# Reading a nanobody interface on a Neisseriaceae cupin domain protein

A glutamate sits on a strand of our target, a cupin domain protein from Neisseriaceae, at a site it shares with hydrophobic side chains and histidines. The binder is a 126-residue nanobody that meets this site with its CDR2 and CDR3 loops. Every structure and binding outcome here is computed, and none is measured.

Target sequence: MKNIKIQLFAILISLSAAAAPAAETAQGTGKVFEGENYTVIRETLPKGKEIPRHNHPGHTLLVTQTKGRSVFLFDGGKRQELRPGSVLKADGSEYVAIKITADSEFVIVLVKDGAR

Starting nanobody: EVQLVESGGGLVQAGGSLRLFCAASGFTVSKYVIAWLRQAPGKRREWVADIDPKGNTDYADSVKDRFTISRDNAKNTVSLQMNSLKPEDTAIYFCARGLSYFLRWHRPVEEAYDYWGQGTQVTVSS

Structure prediction before any mutation:
């Protein structure tokens, strides 16, 4: 959705309270939800996969490990092990590499920094 | 063994169309992000379009509304329909398999892919 300044002309006539939209669920690998300032991805990665050093400029990274085990390696020798139920939050400017130590599944959420 | 083979390149006049094909073997294309990238003479390889396992497509601004990426699961192929071609579209076009969604914002873009085809030349004359 575009970054909209509220147009008073367009809004003045509407008074109806909208019903809440129905909740959505998703399965399978891929981008499952995309909003104006966030993206939600489900990903499956096999044991032994290594993700080289990278970052996510302009975003906050949120990762939930739902299956398996992995190691997130940050600059400066910092490491975080993730297991089912682990939630990682990282500033997207930080560089990270990832080692998949057991067949793993993740929910990845990228939130745009400075949304609005 | 994982392989990607591009075909369909050639010489075409500006305003014309070409369809590129990427035939995959050794894996199922519908389980991965598959991308088209291109490299013009003297330039870095740039991302053009991709399609993900759910069928979501995305395009570089320079090709949006002129190019269409699609996937044929039965043939295990990905294609790129290129319409309204311009001389600036002249490049070697590569098909590549995405390594991980973690790398979607990574630079340089070449490291975001674990397998590449050999490329097919597209030349658009003025």
């Amino acid at each position: 959705m575009k970054n909209i300044k509220i147009q008073l002309f367009a809004i003045l006539i509407s008074l109806s309270a909208a019903a809440a939209p129905a909740a959505e669920t998703a399965q399978g690998t891929g981008k499952v939800f995309e909003g104006e300032n966030y993206t939600v991805i489900r990903e499956t990665l096999p044991k032994g996969k290594e993700i080289p050093r990278h970052n996510h400029p302009g975003h906050t990274l949120l990762v939930t490990q739902t299956k398996g085990r992995s190691v997130f390696l940050f600059d400066g020798g910092k490491r975080q092990e993730l297991r089912p139920g682990s939630v990682l939050k990282a500033d997207g400017s930080e560089y990270v590499a990832i080692k998949i130590t057991a067949d793993s599944e993740f929910v990845i959420v990228l939130v745009k920094d400075g949304a609005r | 063994e994982v392989q990607l083979v591009e075909s369909g390149g050639g010489l075409v006049q500006a305003g014309g169309s070409l369809r590129l094909f990427c035939a995959a073997s050794g894996f199922t294309v519908s389980k991965y992000v598959i991308a088209w990238l291109r490299q013009a003479p003297g330039k870095r390889r740039e991302w053009v379009a991709d399609i993900d396992p759910k069928g979501n497509t995305d395009y570089a601004d320079s090709v949006k509304d002129r190019f269409t990426i699609s996937r044929d699961n039965a043939k295990n192929t990905v294609s790129l329909q290129m319409n309204s071609l311009k001389p600036e579209d002249t490049a070697i076009y590569f098909c590549a398999r995405g390594l991980s969604y973690f790398l979607r914002w990574h630079r340089p873009v070449e490291e975001a892919y674990d397998y590449w085809g050999q490329g097919t030349q597209v030349t658009v004359s003025s």

Numbering runs sequentially along each chain and follows no antibody scheme. Each trial makes a substitution in the template, the best design so far.

## Trial 1: Y101W

Q: Does the Y101W variant lose or gain affinity relative to the template?

A: It is predicted to lose affinity. In CDR3, Tyr101 rests against target Gly30, Ile41 and Glu43, with a backbone hydrogen bond to Glu43. The larger tryptophan keeps all this and also touches target Lys31, while binder Asn56 stops packing against that lysine. This exchange does not clearly explain the loss. Tyr101 stays.

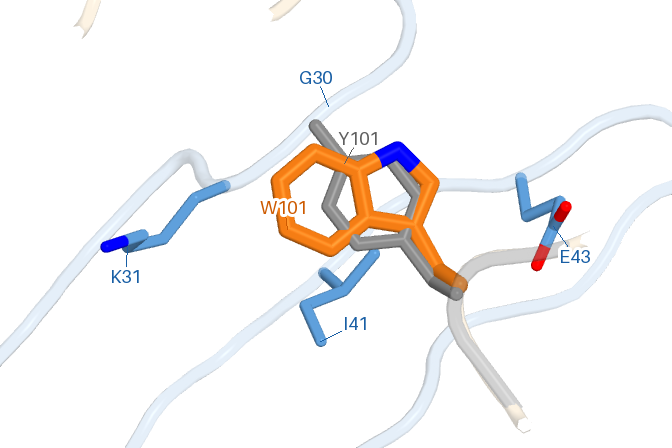
Y101W, with the old side chain in gray, the new one in orange, and target Gly30, Lys31, Ile41 and Glu43 in blue. Throughout, dashed lines are the polar contacts of just the one model drawn; the text goes by what most predictions agree on, which may be fewer bonds.

## Trial 2: Y101H

Q: Suppose Y101H is present. Does the nanobody become a poorer binder?

A: Yes, a far poorer one in the prediction. Histidine offers a smaller, more polar ring than tyrosine. The variant cannot be placed reliably on the target, so its contacts give no explanation. The template is unchanged.

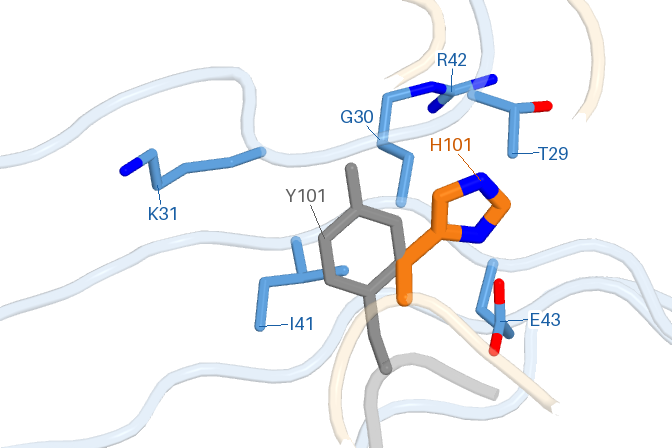
Y101H near target Gly30, Lys31, Ile41 and Glu43.

## Trial 3: S100T

Q: What consequence does S100T have for binding?

A: Modelled binding becomes much weaker. Ser100 in CDR3 hydrogen-bonds to target Glu43 and lies against target Ile51. Threonine keeps a hydroxyl but adds a methyl group, which may crowd this spot, although the variant's position is too uncertain to tell. Serine stays.

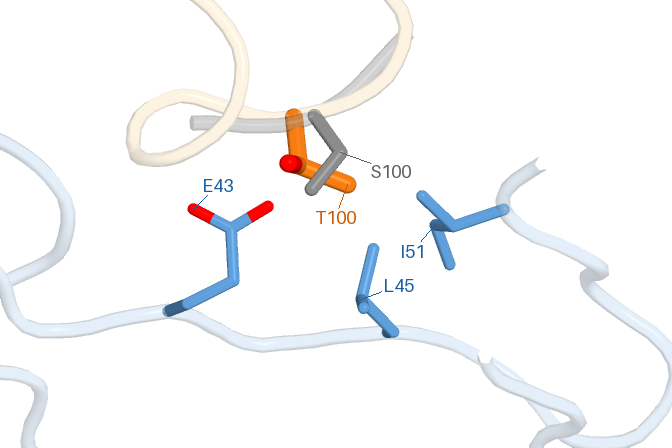
S100T beside target Glu43, Leu45 and Ile51.

## Trial 4: F102L

Q: What is the expected binding outcome of F102L?

A: Binding is expected to diminish. The CDR3 ring of Phe102 nestles among target Leu45, Val63, Phe72, Ile98, Phe106 and Ile108, a hydrophobic pocket built from strands. The leucine variant has no dependable placement, but a smaller side chain plausibly fills the pocket less well. Phenylalanine is retained.

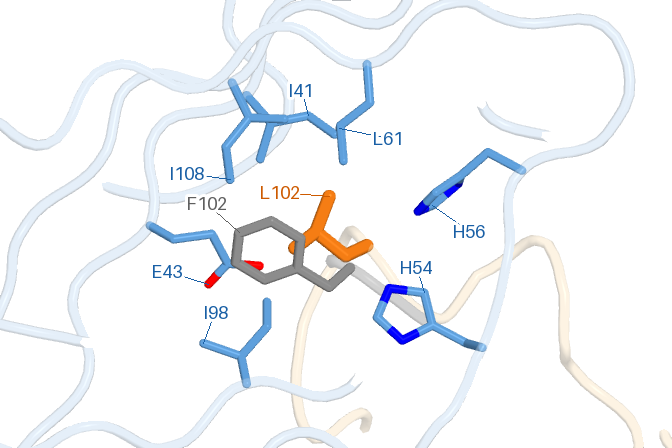
F102L with target residues including His54, His56, Ile98 and Ile108.

## Trial 5: D52N

Q: Would D52N count as an affinity-maturing substitution?

A: No, it erodes predicted affinity. Asp52 in CDR2 hydrogen-bonds to the backbone of target Lys31. The neutral asparagine bonds instead to target Thr29, at both backbone and side chain, and the nanobody shifts.

Binder Leu99 and Trp105 gain contacts, while binder Pro53, Lys54 and Asn56 lose some. Aspartate may therefore help hold CDR2 in register, and it stays.

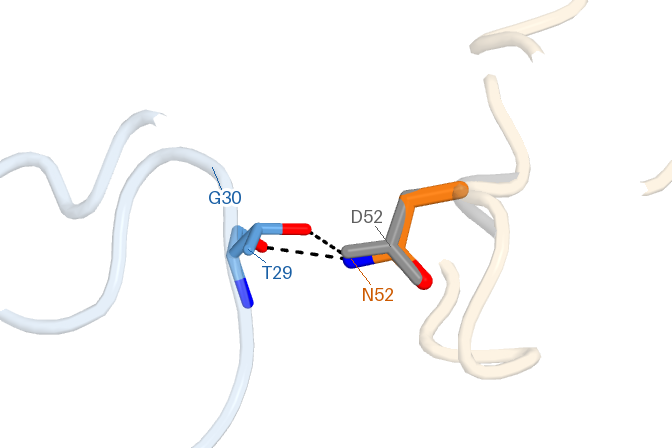
D52N near target Thr29 and Gly30, with the old binder laid onto the new pose.

## Trial 6: S100K

Q: Does S100K gain affinity or lose it?

A: It loses a great deal of computed affinity, and no trustworthy bound arrangement emerges. Lysine could in principle pair with target Glu43, but it replaces serine's compact hydrogen bond with a long chain that may not fit. The template keeps serine.

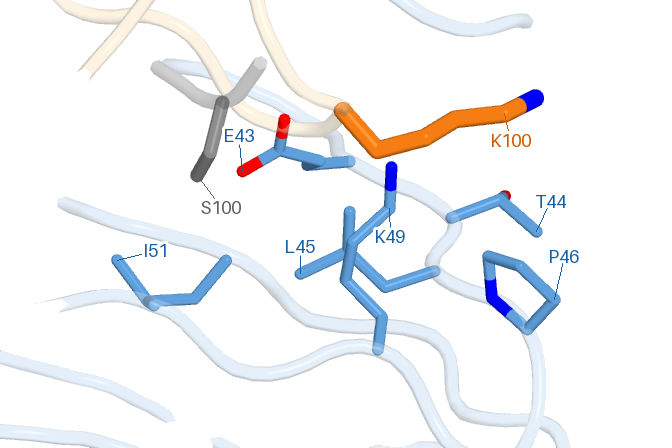
S100K overlaid on the earlier pose, near target Glu43, Leu45, Lys49 and Ile51.

## Trial 7: S100E

Q: With S100E in place, is the nanobody a poorer binder?

A: Yes, it is predicted to be much poorer, and its placement is uncertain. Glutamate removes the hydroxyl that bonds to target Glu43 and could repel that residue. Since both charges and threonine all fare badly, size may matter more than charge. Ser100 remains.

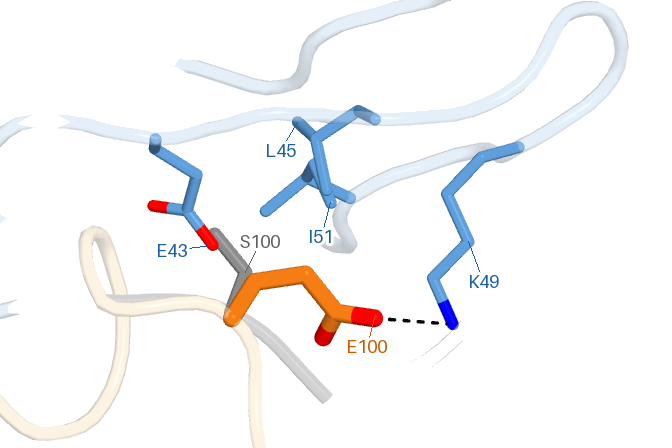
S100E among target Glu43, Leu45, Lys49 and Ile51.

## Trial 8: D114Q

Q: What does D114Q do to binding?

A: Predicted binding weakens sharply. Asp114, late in CDR3, forms a salt bridge with target Lys49. Neutral glutamine cannot supply that charge pairing, a likely cause, though the variant yields no reliable complex to inspect. Aspartate is kept.

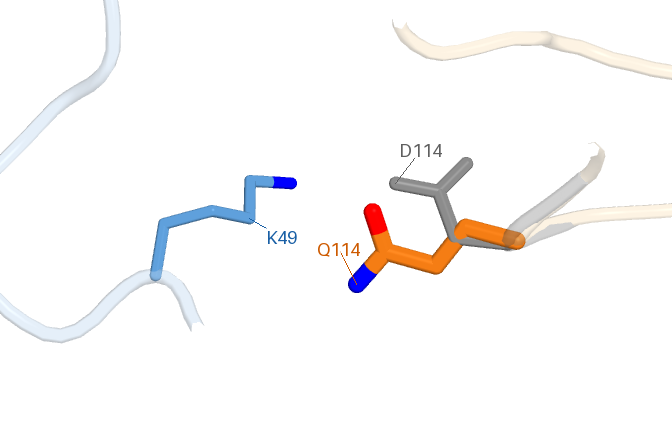
D114Q overlaid on the earlier pose, beside target Lys49.

## Trial 9: L103V

Q: What outcome should we expect from L103V?

A: Greatly diminished binding is predicted. Leu103 in CDR3 lies across target Ile51, Pro52 and His54. Valine is shorter and branches closer to the backbone, so it may fail to reach this surface; its own contacts are unresolved. Leucine stays.

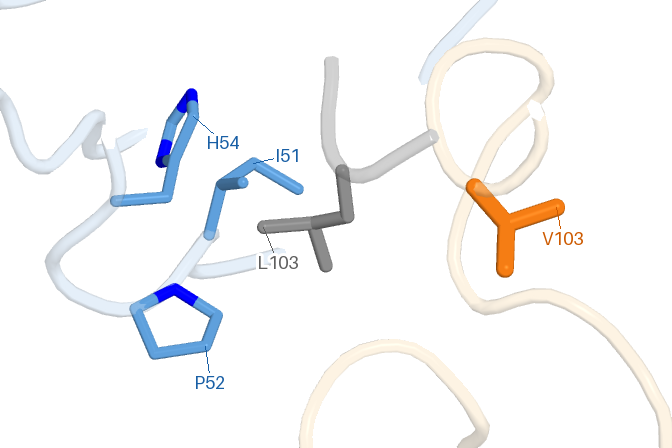
L103V overlaid on the earlier pose, near target Ile51, Pro52 and His54.

## Trial 10: Y101E

Q: Does Y101E mature affinity?

A: Yes, predicted affinity rises. Glutamate gives up tyrosine's contact with target Gly30 but keeps the packing against target Ile41 and Glu43, along with the backbone hydrogen bond. Binder Trp105 now touches target Thr39, and binder Phe102 loses its backbone bond to target His54.

A ring appears dispensable here, but the contacts do not explain why an acid beside target Glu43 helps. Y101E enters the template.

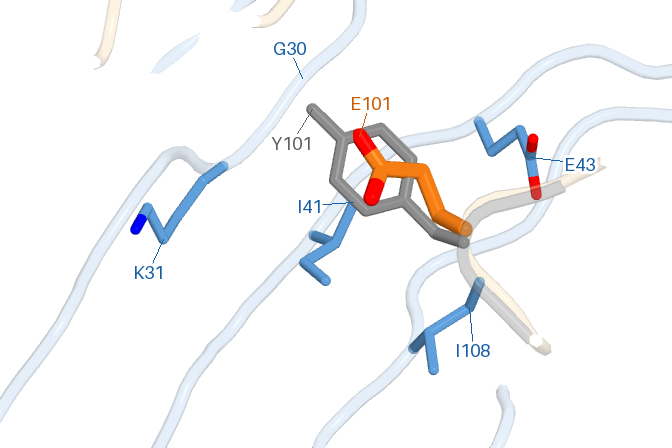
Y101E with target Gly30, Lys31, Ile41, Glu43 and Ile108.

## Trial 11: S100K

Q: Now that binder Glu101 is next door, does S100K lose or gain affinity?

A: It again loses heavily in the prediction, with no settled binding geometry. Ser100 still hydrogen-bonds to target Glu43 in this template, and an acidic neighbour does not appear to make lysine more acceptable. Serine stays.

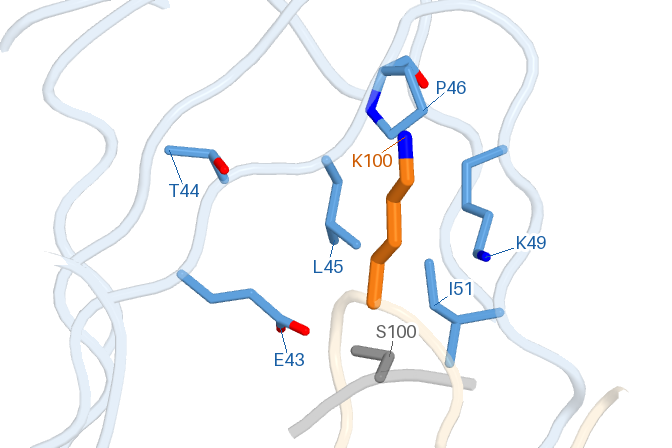
S100K overlaid on the earlier design's pose, beside target Glu43, Leu45, Lys49 and Ile51.

## Trial 12: G98L

Q: Suppose the template carries G98L. Is it a poorer binder?

A: No, it is predicted to be a better one. Neither glycine nor leucine at this CDR3 position touches the target consistently. Elsewhere, binder His106 gains a hydrogen bond to the backbone of target Asn55, and binder Lys54 loses contact with target Val32.

The benefit is presumably indirect, perhaps because leucine restricts a loop that glycine leaves flexible. G98L joins Y101E in the template.

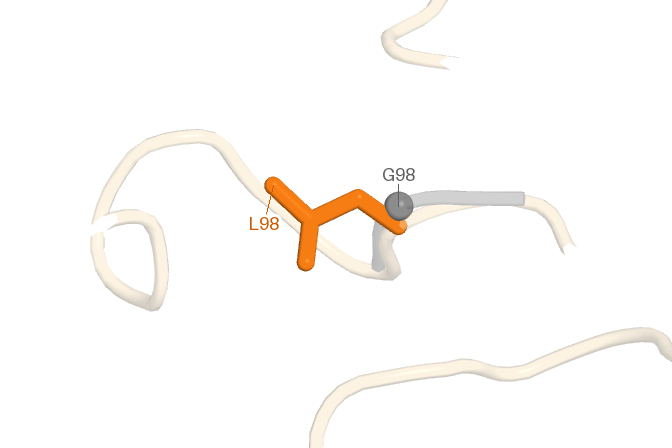
G98L, with no target residue close enough to be drawn.

## Trial 13: W105M

Q: How does W105M affect binding?

A: Computed binding becomes stronger. Trp105 in CDR3 leans on target Leu110. Methionine keeps that contact and also reaches target His56, Pro57 and His59. Its slender, flexible chain may follow this surface better than a rigid indole does. W105M is carried forward.

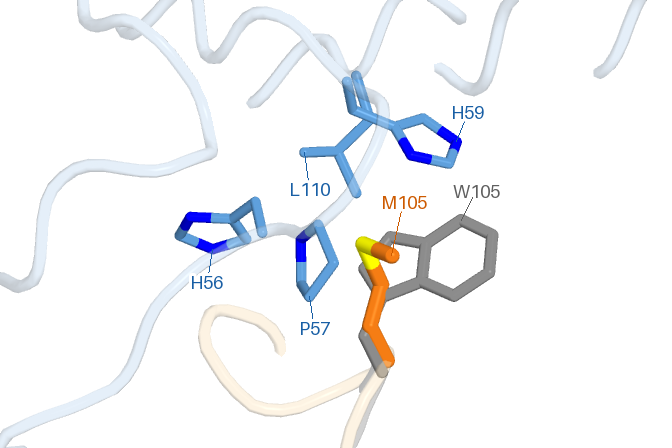
W105M with target His56, Pro57, His59 and Leu110.

## Trial 14: M105P

Q: What is the expected outcome of M105P?

A: Binding is expected to fall steeply. Proline only grazes target His56, giving up methionine's packing against target Pro57, His59 and Leu110. Binder His106 also loses its bond to target Asn55. Proline's short ring probably lacks reach and may distort the loop. Met105 stays.

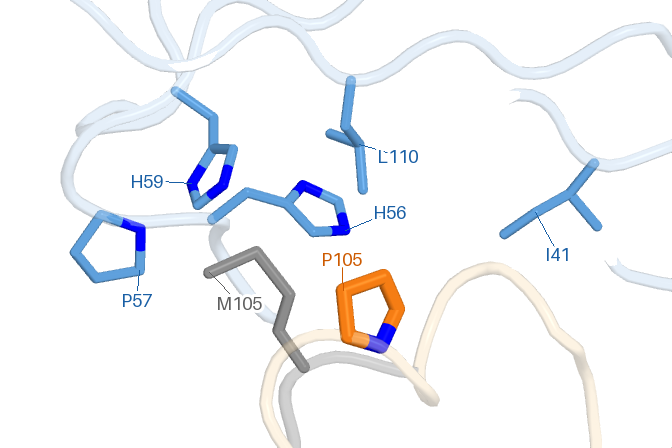
M105P near target Ile41, His56, Pro57, His59 and Leu110.

## Trial 15: F102L

Q: Is F102L affinity-maturing in the present template?

A: No, it severely erodes predicted affinity. Of phenylalanine's pocket partners, leucine reaches only target Ile108. Its backbone still bonds to target His56 but no longer to target His54.

Binder Asp52 and Pro53 also lose their contacts, while binder Lys54 and Glu101 gain some. The pattern suggests an underfilled pocket, and Phe102 remains.

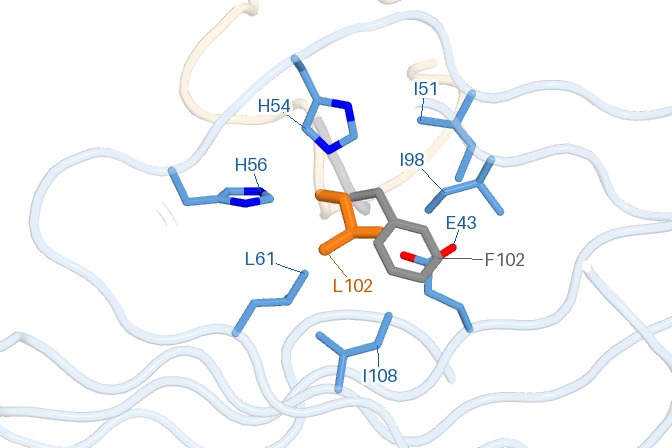
F102L among target residues including His54, His56, Leu61, Ile98 and Ile108.

## Trial 16: L103Y

Q: Does L103Y lose or gain affinity against the template?

A: It suffers a large predicted loss. Tyrosine keeps leucine's contacts with target Ile51, Pro52 and His54 and adds a hydrogen bond to the backbone of that proline. However, binder Phe102 loses its backbone bond to target His54.

That bond also disappears with the favorable Y101E, so the contacts alone do not explain the drop. Leu103 stays.

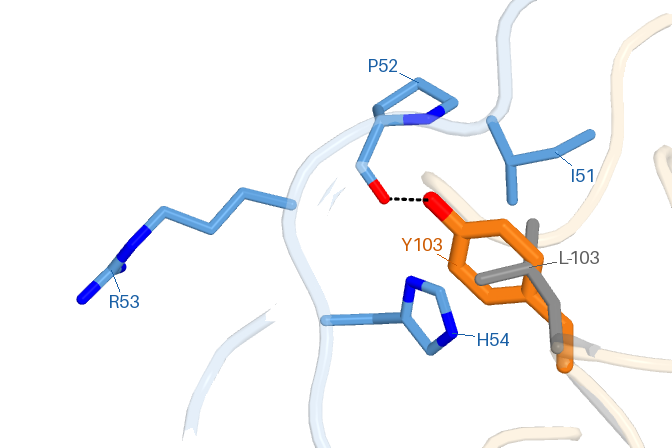
L103Y beside target Ile51, Pro52, Arg53 and His54.

## What this target wants

The best design of the series is G98L+Y101E+W105M, predicted to bind far better than the starting nanobody, with a confidently modelled interface.

Final sequence: EVQLVESGGGLVQAGGSLRLFCAASGFTVSKYVIAWLRQAPGKRREWVADIDPKGNTDYADSVKDRFTISRDNAKNTVSLQMNSLKPEDTAIYFCARLLSEFLRMHRPVEEAYDYWGQGTQVTVSS

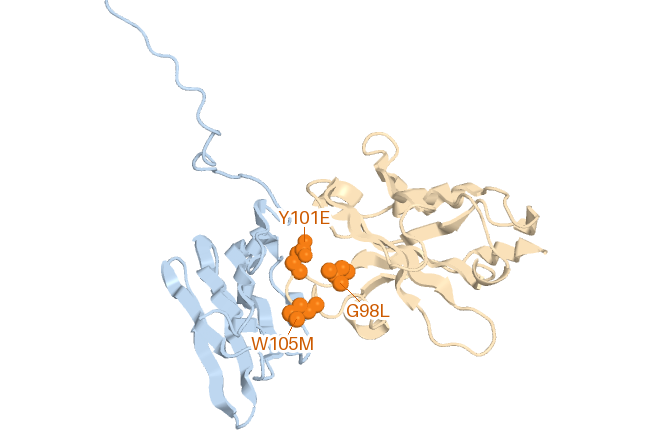
The final complex, with the target in pale blue, the binder in pale orange, and the side chains of G98L+Y101E+W105M as orange spheres.

The predictions favor an interface carried by CDR3. Binder Phe102 fills the hydrophobic pocket with an aromatic ring, Ser100 offers a small hydroxyl to target Glu43, and binder Leu103 covers target Ile51, Pro52 and His54. A flexible, hydrophobic Met105 on the binder spans the patch around target Pro57 and Leu110, and acidic binder Asp114 pairs with target Lys49. In CDR2, Asp52 and Asn56 hold the backbone of target Lys31. Glutamate at binder position 101 and leucine at 98 are also favored, for less visible reasons.

On the binder, the predictions argue against larger or charged side chains at 100, tryptophan or histidine at 101, leucine at 102, valine or tyrosine at 103, proline at 105, and neutral amides in place of the aspartates at 52 and 114.